Nanobody substitutions against an ArsC/Spx/MgsR family protein from Lactococcus petauri

The nanobody covered a patch near the target's N-terminus, where a helix bearing a tyrosine and acidic side chains lay beside isoleucine-rich strands and loops. All structures and effects on binding here are estimates from a structure prediction model, not measurements.

Target sequence: MIKVYIRIGCTSCYNTIDWFEKYKIKIKIIDINDITKRDLITALSYTTNGTRDLVKQRNRVTNKSRNKLKLLNEMNFNEGLCYLKSNTDILRSPIVLDKEKIVVGYNRDELRMFLSPEYKKCIIH

Starting nanobody: DVQLQESGGGLVQAGGSLRLSCAASGSITSLLLVGWWRQAPGKEREFVARILAGPYIRLADSVKGRFTISIDSAENTLALQMNRLKPEDTAVYYCFAQSGDEYWGQGTQVTVSS

Here is the predicted structure of the unmutated complex.
């Protein structure tokens, strides 16, 4: 099951959903603030650079979020995981996740990974 | 746990109009996606229209210009205004919502006579 974690008001999130709808690929749409620790662990396992790949860039956020990003950089894995679960406002959106892969942000080239024969045949129920 | 109940279906002559409503047991504006699907006899269920959280509306090409989807926050209902109805619009219309889990209504019959 492909999960798409979205933020309300996020154009990249809506473009990503439109892409999946265009290709008739079934997805589960979830509010990013409801992301589970289990899904965070799974997402981190697919990243190259750990939490850095899942969080907003420091120069593109408010002062409040910038301080959260600074604090996160000083944490170990378990501390960082709990911190992200409690501070979902610093996560990038959308986060597209299944059992094998992750796509962070709207990225049409990376989304093509979901065009496998299995996903091309999925119908929204 | 959201329960959805459709109303407003019925028999109408071609060219006529119907307004479908969908009542939700929980706050409809807290749902990430709400919309309408339909299923004609012997066919697969097909997409009609949906609203993503905020103003992002999408309609199927076959109903663009004829159907309008809206939310009444005060009544906590999702509506589908169907104008210039055609016999091919004949189907059971299902209210649908998604916010993690999927929720389906039981459906309401719309029959368009020529």
């Amino acid at each position: 099951m492909i999960k798409v974690y979205i933020r309300i008001g996020c154009t990249s999130c809506y473009n990503t959903i439109d892409w999946f709808e265009k290709y008739k690929i079934k997805i589960k749409i979830i509010d990013i603030n409801d992301i589970t620790k289990r899904d965070l662990i799974t997402a981190l396992s697919y990243t190259t650079n750990g939490t850095r790949d899942l969080v907003k860039q420091r120069n593109r956020v408010t002062n409040k979020s910038r301080n959260k990003l600074k604090l996160l950089n000083e944490m170990n894995f378990n501390e960082g995981l709990c911190y992200l679960k409690s501070n979902t406002d610093i996560l990038r959106s959308p986060i597209v996740l299944d059992k094998e892969k992750i796509v962070v942000g709207y990225n049409r080239d990376e989304l093509r990974m979901f065009l496998s024969p299995e996903y091309k045949k999925c119908i929204i129920h | 746990d959201v329960q959805l109940q459709e109303s407003g279906g019925g028999l109408v002559q071609a060219g006529g109009s119907l307004r479908l409503s969908c009542a939700a047991s929980g706050s409809i504006t807290s749902l990430l996606l709400v919309g309408w699907w339909r299923q004609a006899p012997g066919k697969e269920r097909e997409f009609v229209a949906r609203i993503l959280a905020g103003p992002y509306i999408r309609l199927a090409d076959s109903v663009k210009g004829r159907f309008t989807i809206s939310i009444d926050s005060a009544e906590n209902t999702l509506a589908l205004q169907m104008n210039r109805l055609k016999p091919e619009d004949t189907a059971v219309y299902y209210c649908f919502a998604q916010s993690g889990d999927e929720y389906w209504g039981q459906g309401t019959q719309v029959t368009v006579s020529s």

Numbering runs sequentially along each chain, without an antibody scheme. The binder's CDR2 faced the helix around target Y14, D18 and E21, while CDR1 and CDR3 met the strand around target I29. Each design was compared with the template, meaning the best design up to that point.

1. The first substitution was G100T in CDR3, where the glycine formed a backbone-to-backbone hydrogen bond with target I29. The design underperformed badly in silico. It could not be placed reliably on the target, perhaps because such a close backbone approach left no room for a branched side chain.

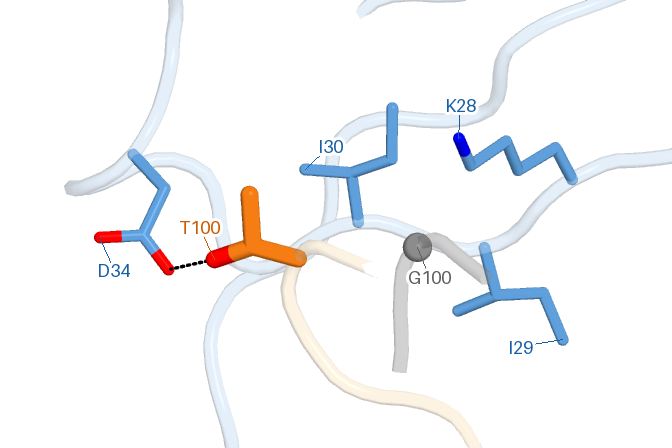
G100T near target K28, I29, I30 and D34, with the old side chain gray, the new one orange and target residues blue. In every panel, a dashed line is a polar contact in that particular model; a bond that most other predictions lack is treated as absent in the text.

2. R58Y replaced a CDR2 arginine that lay against target E21 and formed a salt bridge with it. This was expected to reduce affinity sharply. No dependable binding mode emerged, plausibly because neutral tyrosine could not supply the charge pairing.

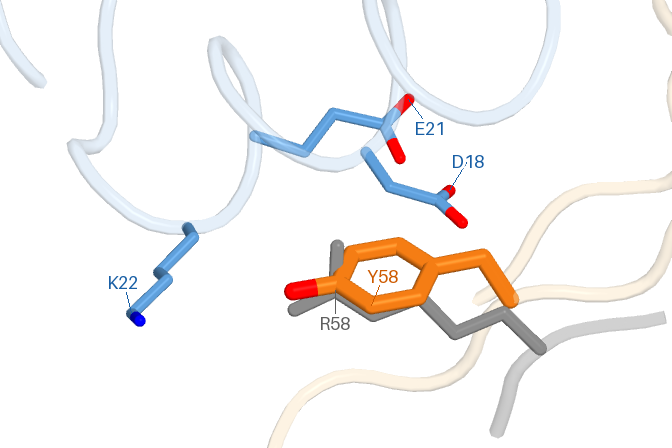
R58Y beside target D18, E21 and K22.

3. Y56H and S99H came together. Binder Y56 in CDR2 had rested against target Y14, while S99 in CDR3 only grazed target I29. The pair outperformed the template in silico and was carried forward. H56 kept the Y14 contact and also reached target D18, hydrogen bonding to it, while H99 brushed target I29 and D34. The new bond was a plausible contributor, but neither substitution was tested alone.

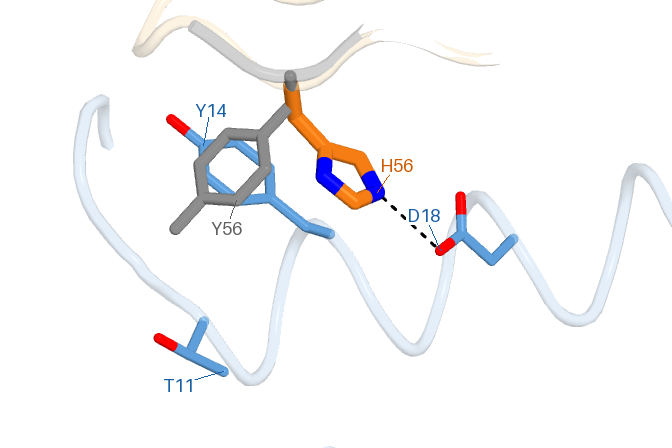
Y56H with target T11, Y14 and D18.

4. A53G removed the methyl group of a CDR2 alanine that nestled against target I8 and hydrogen bonded through its backbone to target Y14. A large drop in affinity was predicted. Glycine only skimmed those residues, suggesting that the methyl filled a small space and helped steady the loop.

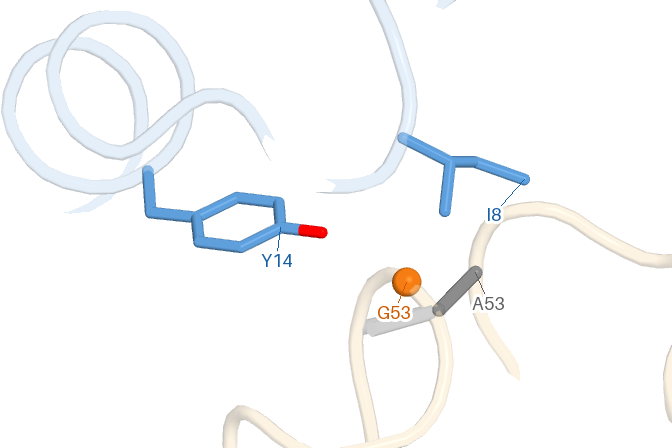
A53G next to target I8 and Y14.

5. G100V put valine at the glycine whose backbone bonded to target I29. In silico, it fell far short of the template. As with threonine, the complex was uncertain, so the problem was probably side-chain bulk or backbone geometry, regardless of polarity.

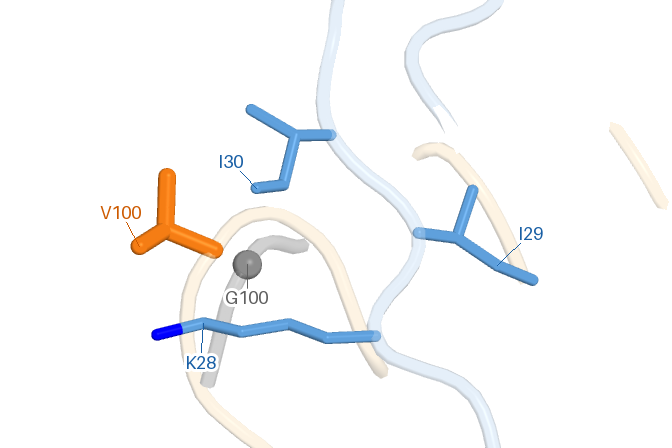
G100V laid onto the earlier design's pose, with target K28, I29 and I30.

6. Binder R50 in CDR2 formed salt bridges with target D18 and E21, and R50P exchanged it for proline. The design underperformed severely in silico and yielded no trustworthy complex. Proline removed the charge and may also have distorted the binder's strand, and these effects could not be separated.

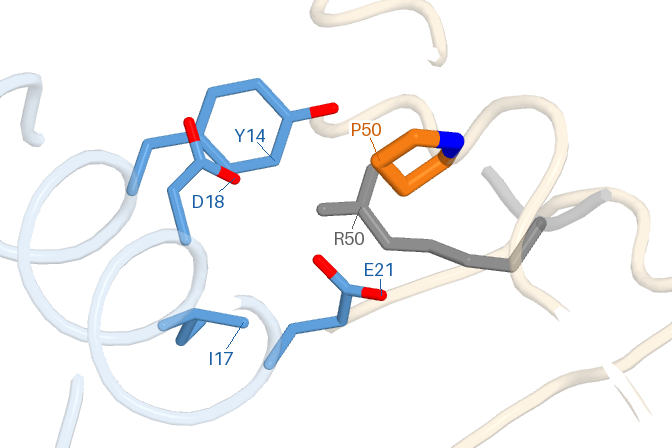
R50P facing target Y14, I17, D18 and E21.

7. R58K swapped the arginine paired with target E21 for lysine. Affinity was expected to fall, and the template stayed. Lysine made only glancing contact with target D18 and E21, with no salt bridge. Positive charge alone seemed insufficient without arginine's reach and broad, flat guanidinium group.

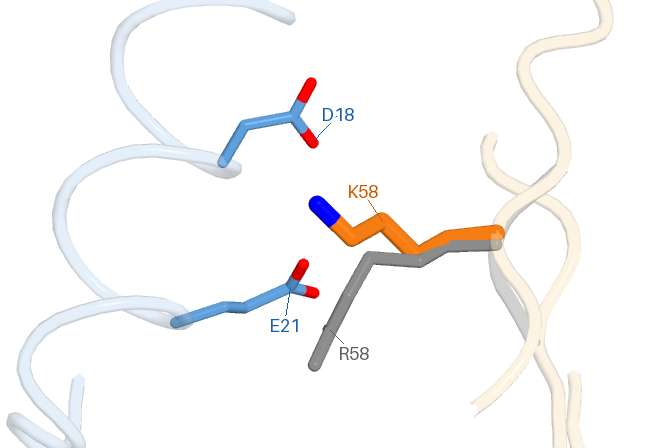
R58K alongside target D18 and E21.

8. L33M changed a CDR1 leucine that sat at the fringe of target E21 and I29. It was expected to enhance affinity and joined the template. Methionine touched the same residues just as lightly, so the contacts did not explain the gain.

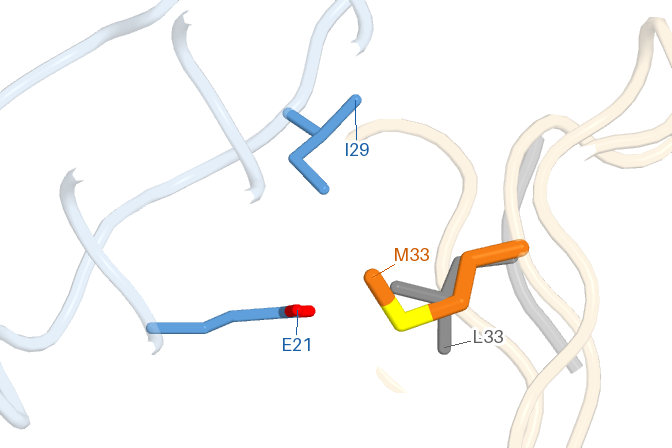
L33M near target E21 and I29.

9. A53G was tried on the template that now carried M33, again replacing the alanine that met target I8 and Y14. It underperformed in silico, though less severely than before. Glycine once more lost the close I8 contact and the backbone bond to Y14.

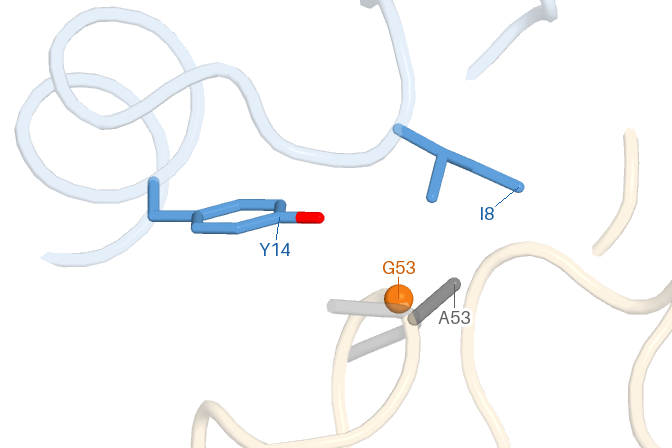
A53G with target I8 and Y14.

10. H56W enlarged the binder ring that leaned on target Y14 and hydrogen bonded to target D18. This design outperformed the template in silico and replaced it. Tryptophan kept the bond and spread across target T11, Y14, N15 and D18. Its indole probably suited the helix by combining a wide, flat surface with an NH donor.

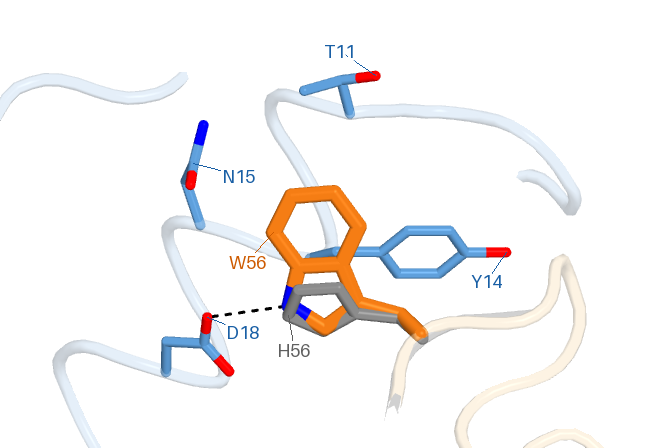
H56W against target T11, Y14, N15 and D18.

11. A53H introduced a ring in place of the alanine beside target I8 and Y14. The substitution was expected to reduce affinity greatly. Histidine still pressed against both residues, but the backbone hydrogen bond to Y14 was gone, suggesting that extra bulk pushed the loop out of position.

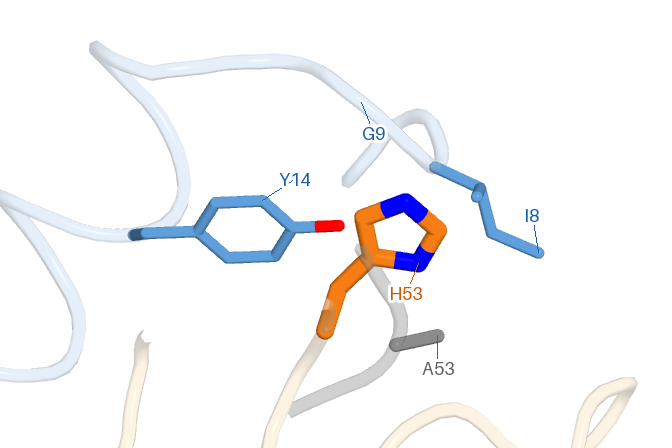
A53H among target I8, G9 and Y14.

12. L32F was combined with D101K. Binder L32 in CDR1 sat among target I6, I8, I29, I30 and D31, whereas D101 in CDR3 had only a faint contact with target K28. Together they underperformed heavily in silico, and the binder's placement became unreliable. Phenylalanine may have crowded the leucine's niche, or lysine may have been repelled by K28, but neither could be singled out.

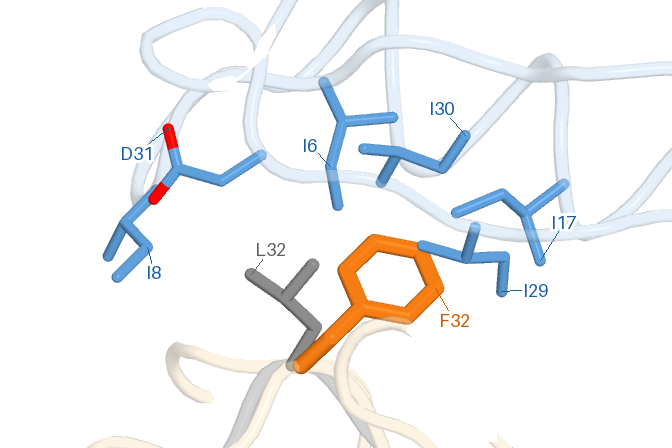
L32F laid onto the earlier design's pose, with target I6, I8, I17, I29, I30 and D31.

13. W56K replaced the tryptophan that covered target T11, Y14, N15 and D18. Predicted affinity fell steeply. Lysine kept the Y14 contact and formed a salt bridge with D18, but gave up T11 and N15. An exposed ion pair apparently could not make up for the indole's coverage.

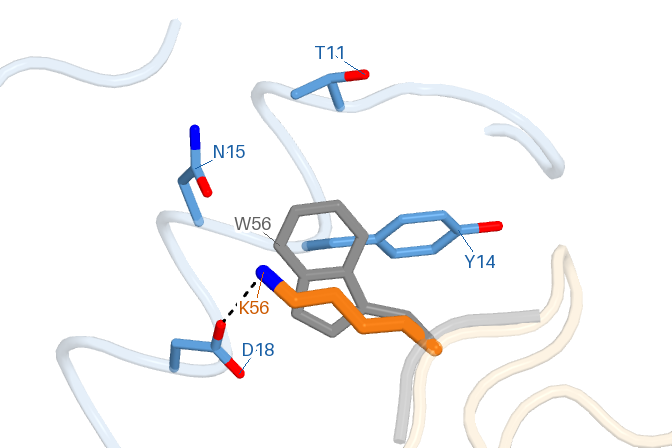
W56K with target T11, Y14, N15 and D18.

14. W56I exchanged the same tryptophan, with its hydrogen bond to target D18, for a branched aliphatic residue. The design underperformed by a wide margin in silico. Isoleucine retained only target Y14, and binder R58 no longer lay snugly against target E21. Hydrophobicity alone seemed inadequate here.

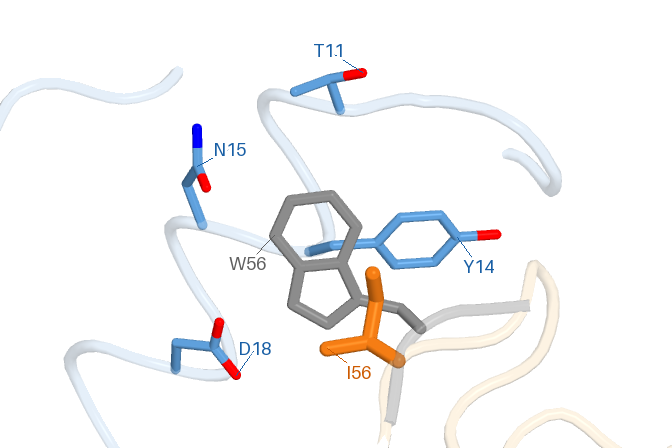
W56I beside target T11, Y14, N15 and D18.

15. R58S and E102Q were made together, replacing the arginine bridged to target E21 and a CDR3 glutamate that skirted target K26. The pair was expected to reduce affinity substantially. S58 hydrogen bonded to target D18, and Q102 grazed target I27. Binder F47 and R50 gained contact with E21, while W56 lost its close fit against D18. The missing salt bridge was a likely cause, given the other results at position 58, but E102Q may have contributed.

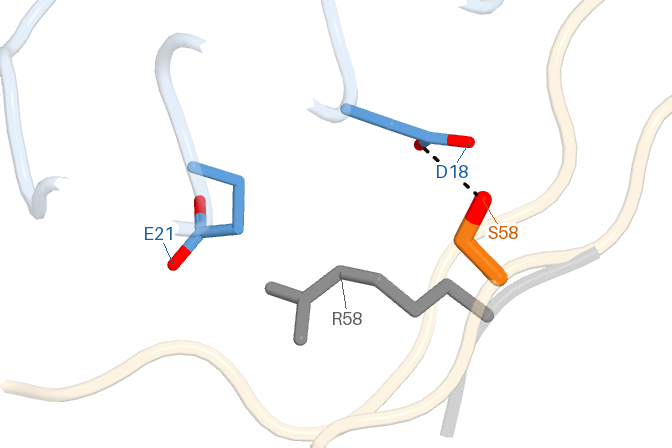
R58S near target D18 and E21.

16. R58Q, on its own, put a neutral amide in place of the arginine paired with target E21. It underperformed the template greatly in silico. Glutamine only brushed target D18. Binder F47 and R50 again closed against E21, while binder L32 drew away from target I6 and W56 loosened against D18. The arginine therefore seemed to help position the wider interface.

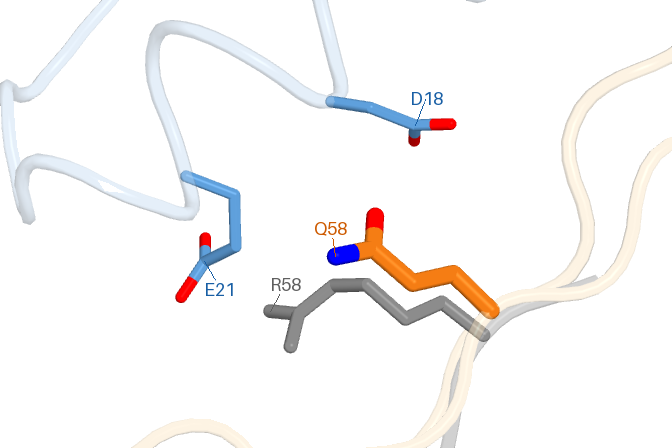
R58Q facing target D18 and E21.

17. A53G was tested with W56 present, once more removing the methyl next to target I8. The expected reduction in affinity was large. Glycine kept only a faint contact with target Y14, and binder W56 lost its hydrogen bond to target D18, consistent with alanine supporting the neighboring part of CDR2.

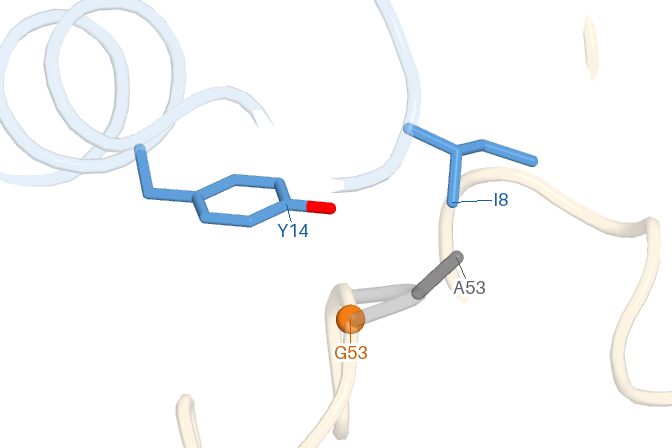
A53G beside target I8 and Y14.

18. W56F put a smaller aromatic ring where tryptophan spanned target T11, Y14, N15 and D18. In silico it underperformed drastically, with no reliable bound arrangement. Phenylalanine offered less surface and no donor for D18, which probably mattered because the tyrosine, histidine and tryptophan in successive templates all had polar groups.

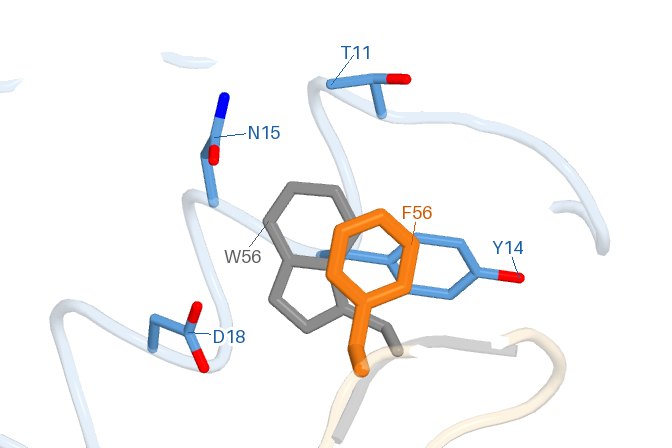
W56F with target T11, Y14, N15 and D18.

The best overall was design 10, carrying L33M, Y56W and S99H relative to the start. It far outperformed the starting nanobody in silico, and its interface was predicted with confidence.

Final nanobody: DVQLQESGGGLVQAGGSLRLSCAASGSITSLLMVGWWRQAPGKEREFVARILAGPWIRLADSVKGRFTISIDSAENTLALQMNRLKPEDTAVYYCFAQHGDEYWGQGTQVTVSS

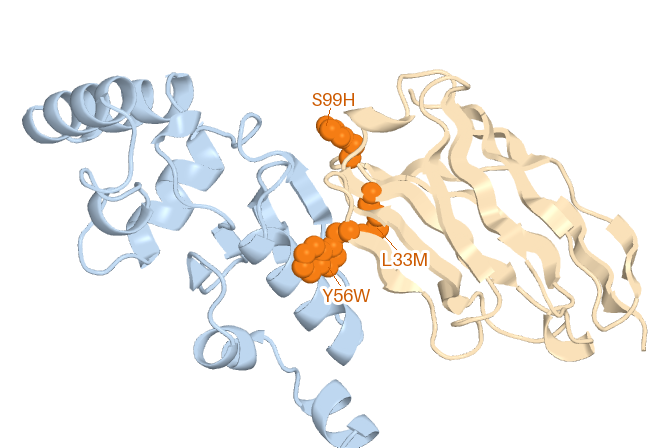
The whole final complex, with the target pale blue, the binder pale orange and side chains that differ from the start as orange spheres.

Along the target's helix, the predictions favored arginines at binder positions 50 and 58 to pair with target D18 and E21, and tryptophan at 56 to cover T11, Y14 and N15 while hydrogen bonding to D18. Near target I8 and Y14, they favored alanine at binder 53. Along the strand, they favored glycine at binder 100 for the backbone bond to target I29, with L32 retained among the target's isoleucines, although it was never changed alone. Binder L52, against target Y14 and I17, and Q98, against target I27 and I29, also carried the interface but went untested. M33 helped for unclear reasons, and H99's own contribution remained unknown.

The predictions argued against branched side chains at binder 100, proline at 50, shrinking or enlarging A53, replacing R58 even with lysine, and trading W56 for charge or hydrophobicity alone.